Engineer: A loop proline stands out in this site on the target, the CPCC family cysteine-rich protein from Campylobacter rectus.

The target sequence is: MIRCPCCGYLTMKYINANDGFCVDICPVCFWQFDNISNSDPDRSRGPNSVSLNQAKENYKKMGAMEERFLHFVRPP

The starting nanobody, our first lead, is: DVQLQESGGGLVQAGGSLRLSCAASGSSSSLIVMGWWRQAPGKEREFVARIIGEDDTRLADSVKGRFTISIDSAENTLALQMNRLKPEDTAVYYCFAYRYDSYWGQGTQVTVSS

Co-folded model of the target and the binder:
């Protein structure tokens, strides 16, 4: 288990421990982990429509990485 | 409890097309997110496309204009239409699905020869 980079809770699973890659969706905030590096937190790349930093702000304000996902998330 | 089975991979010449399918079975009530990732030998896995519901699509920049993702919700079948294929598209393509837990297929090989 690893921490979701958006909400910080231990919600994410490795798919391959040898590669260190996690591809998972956080049930707390709905962030889809696609981290190849932590070097692009201000850019929207991969499966998420907003950047990581925008997703963090959204989670803090409303409880999900984007408003449209509020109905899918669960409490930590 | 959800099983994903990819099909449609194979060998194709550059410029050609392939259509991948991914069938979901088991306890596969309304999946929220489905998508495709790919992995070439010696490379990290790479996002290709995802769909949320039936019409909220996003594709990687490298495949925009060439690939299309769609879902048949009546059949719980995800499709990836791949046109104008390039040797750089050669990879194992993995189906992904999410409904409170993540599910992965075994992968299907796509090989694009010049």
């Amino acid at each position: 288990m690893i921490r979701c980079p958006c909400c910080g809770y231990l919600t994410m699973k490795y798919i391959n421990a040898n590669d260190g890659f996690c591809v998972d969706i956080c049930p707390v905030c709905f962030w889809q982990f696609d981290n190849i590096s932590n070097s692009d937190p201000d850019r929207s790349r991969g499966p998420n429509s907003v950047s990581l930093n925008q997703a963090k702000e959204n989670y803090k304000k409303m409880g999900a990485m984007e408003e449209r996902f509020l109905h899918f998330v669960r409490p930590p | 409890d959800v099983q994903l089975q990819e099909s449609g991979g194979g060998l194709v010449q550059a410029g050609g097309s392939l259509r991948l399918s991914c069938a979901a079975s088991g306890s596969s009530s309304s999946l929220i997110v489905m998508g495709w990732w790919r992995q070439a030998p010696g490379k990290e896995r790479e996002f290709v496309a995802r769909i949320i519901g039936e019409d909220d699509t996003r594709l990687a920049d490298s495949v925009k204009g060439r690939f299309t993702i769609s879902i048949d919700s009546a059949e719980n079948t995800l499709a990836l239409q791949m046109n104008r294929l390039k040797p750089e598209d050669t990879a194992v393509y993995y189906c992904f699905a999410y409904r409170y837990d993540s599910y992965w297929g075994q992968g299907t090989q796509v090989t694009v020869s010049s």

Analyst: All structures and outcomes here come from computation, not from experiment.

Engineer: Does binding get worse or better with Arg50Thr/Asp56Ser/Ser102Asp in the nanobody?

Analyst: Most likely neither, by prediction. In CDR2, Thr50 loses the hydrogen bonds to target Pro47 and Ser49, and Ser56 trades a salt bridge to target Arg68 for a hydrogen bond. In CDR3, Asp102 meets a like charge, target Asp24. New hydrogen bonds from binder Trp37 and Tyr98 may compensate. The lead stays.

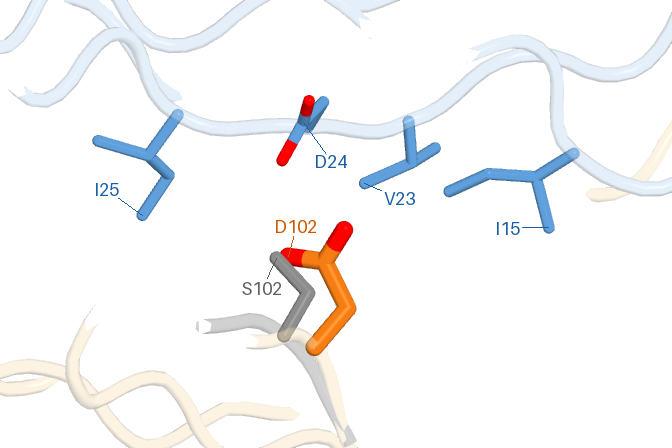
Ser102Asp is shown near target Val23, Asp24 and Ile25, with the old side chain gray, the new one orange and target residues blue. Here and below, any dashes link polar atoms that lie close in one sampled model; a bond that most other predictions lack is treated as absent in the text.

Engineer: Is Val33Leu/Arg50Tyr/Asp56Glu/Tyr98Leu a gain, a loss or neutral for binding?

Analyst: A predicted loss. The original Val33 and Tyr98 rest against target Ile25 and Phe30, but the variant cannot be placed reliably, so contacts cannot identify the cause.

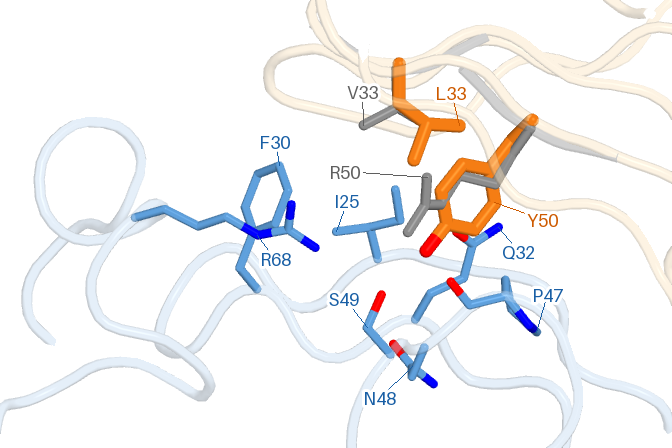
Arg50Tyr and Val33Leu are laid onto the earlier pose near target Ile25, Phe30 and Pro47.

Engineer: Does Tyr98Ile weaken the interaction?

Analyst: Yes, greatly, in the prediction, and no dependable binding arrangement emerges. The flat ring of this CDR3 tyrosine may cover target Ile25 and Phe30 in a way that a shorter, branched side chain cannot.

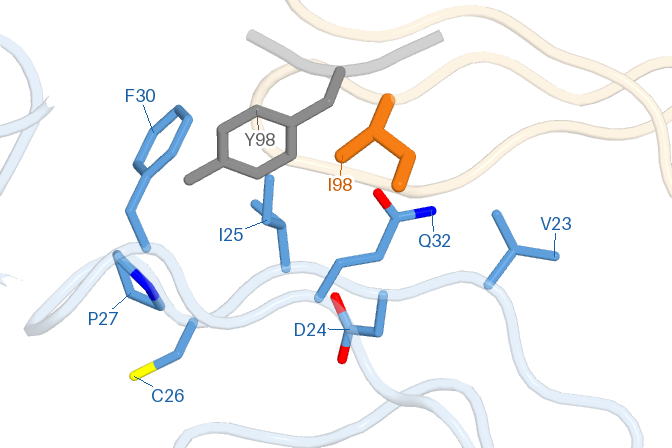
Tyr98Ile is shown with target Ile25, Pro27 and Phe30.

Engineer: Is binding worse or better with Val33Thr/Arg58Glu/Tyr100Met/Asp101Ser?

Analyst: Neither is expected. Thr33 still meets target Ile25, but Glu58 loses arginine's hydrogen bonds, Met100 leaves target Arg74, and Ser101 gives up the salt bridge to target Lys13. The contacts do not explain why this costs so little. The lead is unchanged.

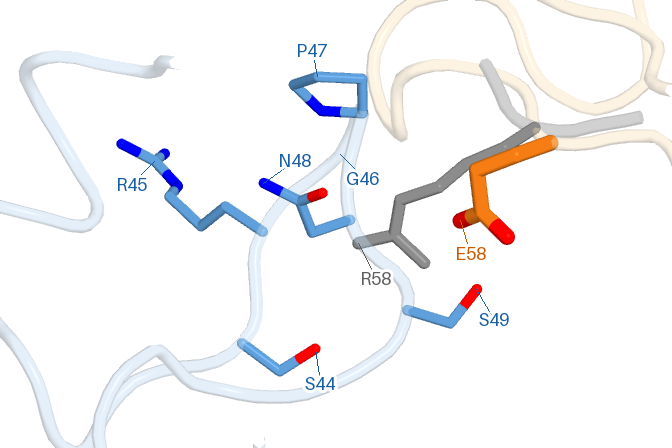
Arg58Glu is shown beside target Gly46, Pro47 and Ser49.

Engineer: How would you label Glu54Asp: gain, loss or neutral?

Analyst: Neutral, as computed, and not kept. Neither acidic side chain makes lasting contact with the target from this CDR2 position.

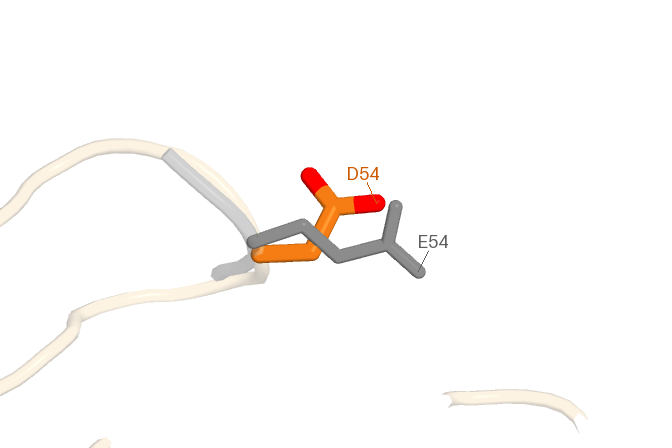
Glu54Asp is shown with no target residue close enough to draw.

Engineer: Does Arg50Tyr/Asp56Arg/Arg58Phe/Tyr100Trp weaken the interaction?

Analyst: Yes, predicted binding falls sharply, with no trustworthy pose. Arg56 would put a positive charge by target Arg68, and both original arginines' hydrogen bonds are at risk, but no single replacement can be blamed.

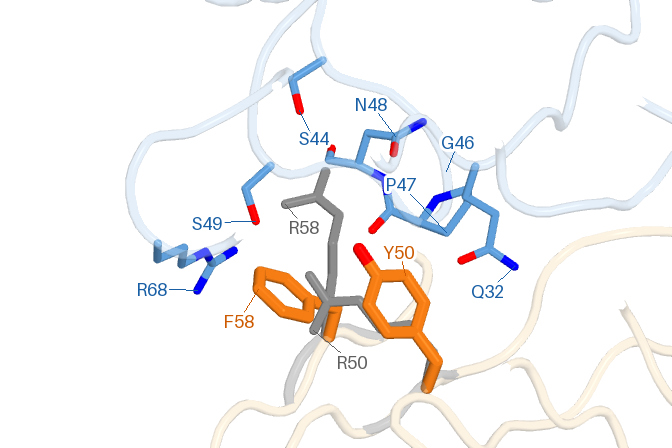
Arg58Phe and Arg50Tyr are laid onto the earlier pose near target Gly46, Pro47 and Arg68.

Engineer: Does binding get worse or better with Ile32Met/Arg58Ile/Phe96Asp/Tyr98Leu?

Analyst: Far worse, by prediction, and the complex is too uncertain to read. Binder Ile32, Phe96 and Tyr98 normally cover the hydrophobic target residues Ile25, Phe30 and Phe72. A charged Asp96 and the loss of Tyr98 are both plausible causes.

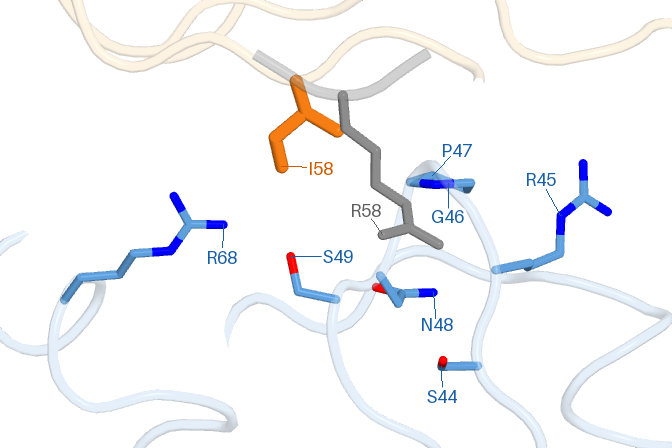
Arg58Ile is shown with target Gly46, Pro47 and Asn48.

Engineer: Is Ser28Thr/Ile52Phe/Arg58Lys a gain, a loss or neutral?

Analyst: Predicted neutral, so the lead stays. Position 28 in CDR1 has no stable contact either way. Phe52 keeps target Phe69 and adds Phe72, while Lys58, long and positive like arginine, still hydrogen-bonds to target Ser44 and Gly46.

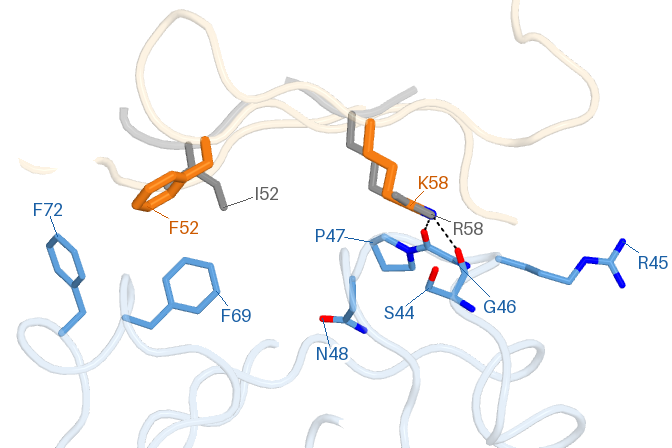
Arg58Lys and Ile52Phe are shown with target Ser44, Gly46, Phe69 and Phe72.

Engineer: Does Ile32Val weaken the interaction?

Analyst: No, the modelled interaction is essentially unaffected. The smaller hydrophobic residue in CDR1 still reaches target Phe30 and Phe72. It is not carried forward.

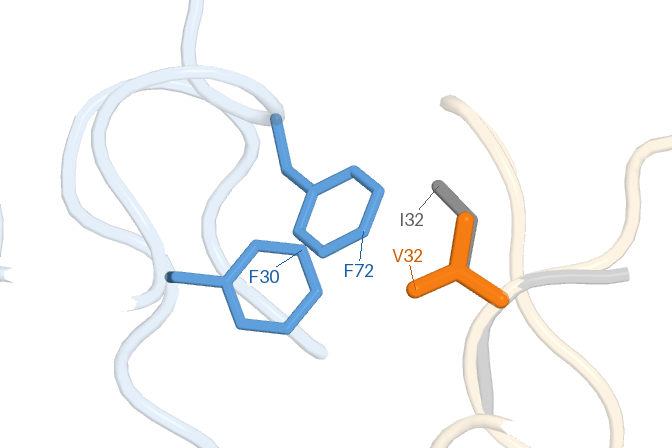
Ile32Val is shown with target Phe30 and Phe72.

Engineer: Is binding worse or better with Arg58His?

Analyst: Better, the prediction says. Histidine drops arginine's hydrogen bonds to target Ser44 and Asn48, but keeps the one to the Gly46 backbone and still lies against Pro47. Binder Arg50 now hydrogen-bonds to target Gln32 and is no longer close to target Arg68, so reduced repulsion may be the benefit. This becomes the current lead.

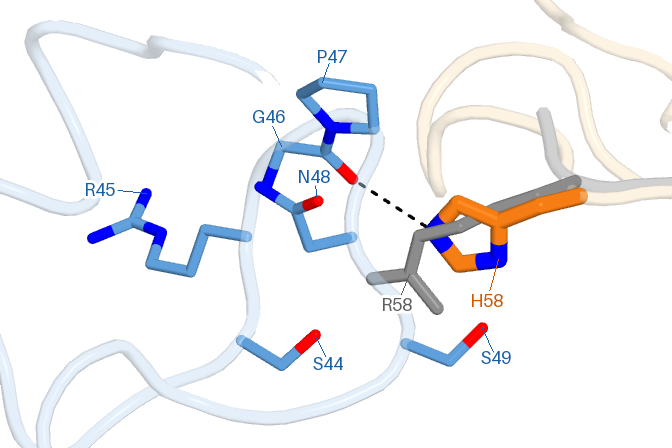
Arg58His is shown with target Ser44, Gly46, Pro47 and Asn48.

Engineer: Label Arg50Lys/Asp56Thr/His58Leu as gain, loss or neutral.

Analyst: A computed gain, and the new lead. Lys50 preserves the hydrogen bonds to target Gln32 and the Pro47 backbone. Thr56 only grazes target Arg68, and Leu58 shifts to target Ser49. Elsewhere, binder Ile52 reaches target Phe30 and binder Tyr100 hydrogen-bonds to the target's Phe72 backbone. These may outweigh the lost salt bridge, though the round isolates no replacement.

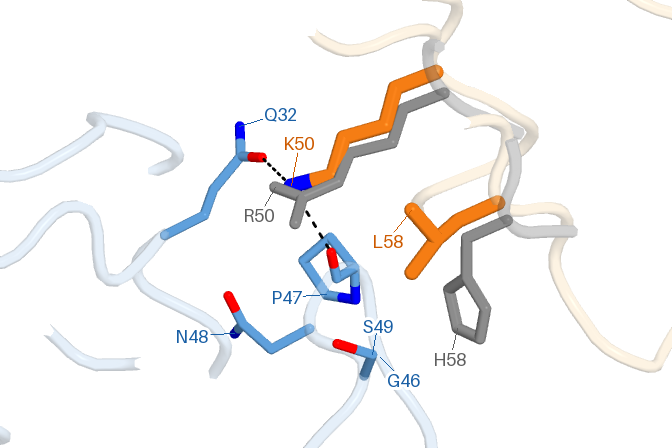
Arg50Lys and His58Leu are shown with target Gln32, Pro47 and Ser49.

Engineer: Does Met34Arg/Lys50Arg/Thr56Asp/Leu58Arg weaken the interaction?

Analyst: Yes, it is predicted to. Restoring the starting CDR2 recovers the Asp56 salt bridge and the Arg58 hydrogen bonds, but Arg50 loses target Gln32 and again sits near target Arg68. That repulsion may contribute, as may an indirect effect of Arg34, which makes no regular target contact.

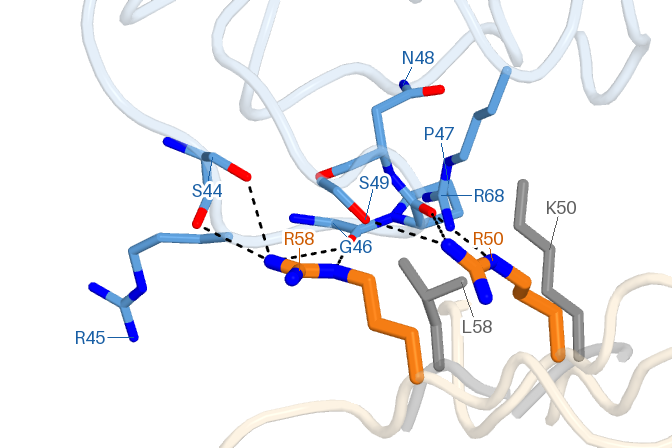
Leu58Arg and Lys50Arg are shown with target Ser44, Pro47 and Arg68.

Engineer: Does binding get worse or better with Leu31Ile/Thr56Asp/Leu58His/Arg99Asp?

Analyst: Better, as modelled. Asp56 regains the salt bridge to target Arg68 and His58 the hydrogen bond to target Gly46, now alongside Lys50. Neither Ile31 nor Asp99 holds onto the target, but replacing Arg99 removes a positive charge near target Arg74. Better charge matching probably helps, though the credit cannot be divided. All four pass into the current lead.

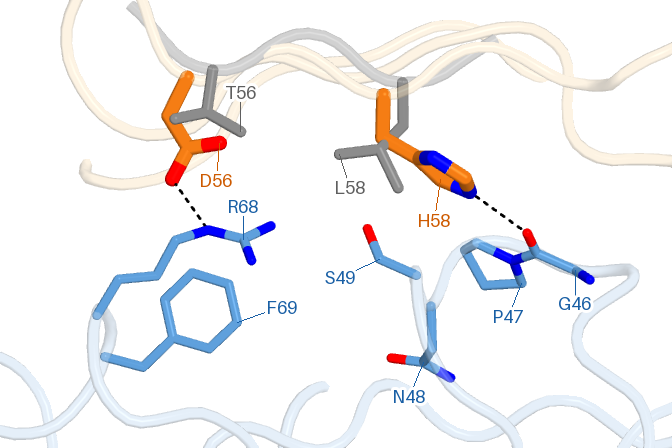
Leu58His and Thr56Asp are shown with target Gly46, Pro47, Asn48 and Arg68.

Engineer: Is Ile32Phe/Tyr98Ile/Asp101Lys/Ser102Arg a gain, a loss or neutral?

Analyst: A large predicted loss. Arg102 forms a salt bridge with target Asp24, but Phe32 loses target Phe30, Ile98 lacks tyrosine's hydrogen bond to the target's Ile25 backbone, and Lys101 abandons target Lys13 and Tyr14. Tyr98Ile is a likely contributor, given its earlier effect alone.

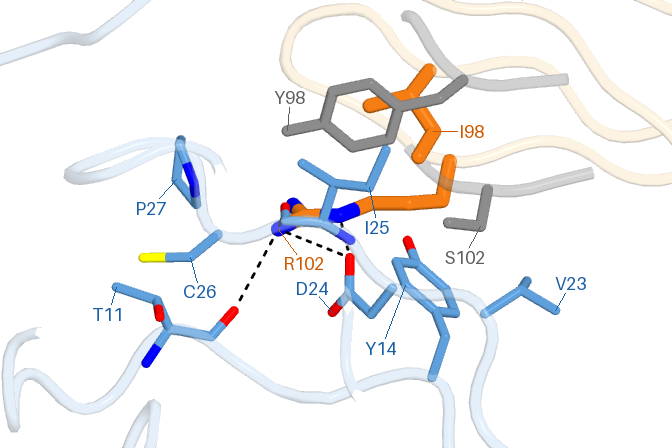
Ser102Arg and Tyr98Ile are shown with target Tyr14, Asp24 and Ile25.

Engineer: Does Ile32Val/Lys50Ser/Phe96Leu weaken the interaction?

Analyst: Yes, severely, by prediction. Ser50 no longer reaches target Gln32 or Pro47, and Leu96 merely brushes target Ile25, where phenylalanine covers it and Val23. Val32 keeps its contacts and is neutral alone in the starting design, so suspicion falls on the other two.

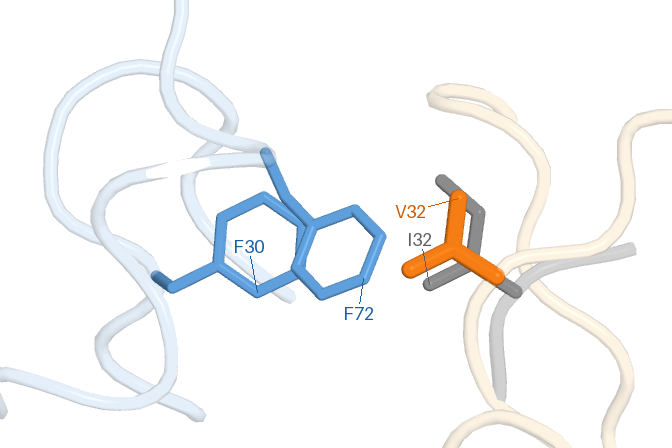
Ile32Val is shown beside target Phe30 and Phe72.

Engineer: Is binding worse or better with His58Leu/Tyr100Lys/Asp101Thr?

Analyst: Worse is the expectation. Leu58 loses the hydrogen bond to target Gly46, Lys100 leaves target Pro27, Phe72 and Arg74, and Thr101 leaves target Lys13 and Tyr14. Leu58 appears in an earlier lead, which points toward CDR3. Positions 100 and 101 do change without net cost in an earlier round, perhaps because they are less engaged in the starting design.

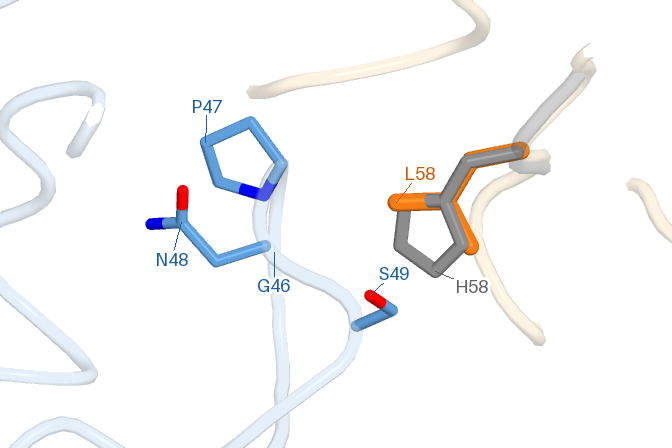
His58Leu is shown with target Gly46, Pro47 and Asn48.

Engineer: Which design is best overall?

Analyst: The one carrying Leu31Ile/Arg50Lys/Arg58His/Arg99Asp, which has a confidently modelled interface and is predicted to bind far better than the start.

Its sequence is: DVQLQESGGGLVQAGGSLRLSCAASGSSSSIIVMGWWRQAPGKEREFVAKIIGEDDTHLADSVKGRFTISIDSAENTLALQMNRLKPEDTAVYYCFAYDYDSYWGQGTQVTVSS

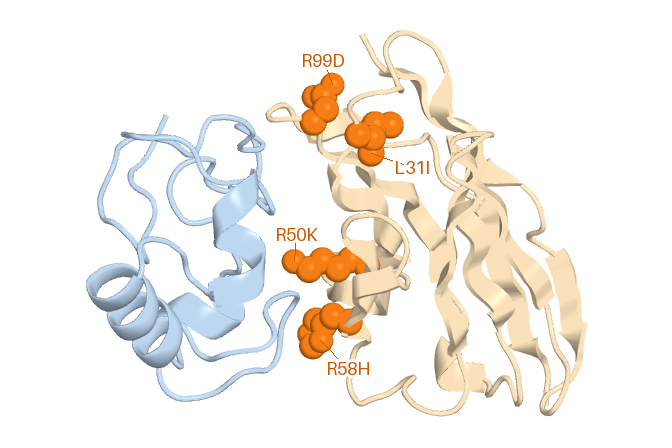
The final complex is shown with the target pale blue, the binder pale orange and side chains that differ from the start as orange spheres.

Engineer: What does this target want from a binder?

Analyst: The predictions favor hydrophobic cover for target Val23, Ile25, Phe30, Phe69 and Phe72. That comes from the binder's aromatic Phe96 and Tyr98 and its aliphatic Ile32, Val33 and Ile52, with framework Trp37, Phe47 and Trp104 extending the contact surface.

Around target Pro47, they favor hydrogen-bond donors that reach the backbone without excess positive charge: lysine at 50 and histidine at 58, rather than two arginines. Binder Asp56 and Asp101 pair with target Arg68 and Lys13, and binder Tyr100 lies against target Pro27 and Arg74, though some combinations manage without these contacts.

The clearest thing to avoid is an aliphatic residue in place of Tyr98. On the weaker evidence of combined replacements, the predictions also disfavor losing the ring at 96, putting tyrosine at 50, and placing positive charges near target Lys13, Arg68 or Arg74.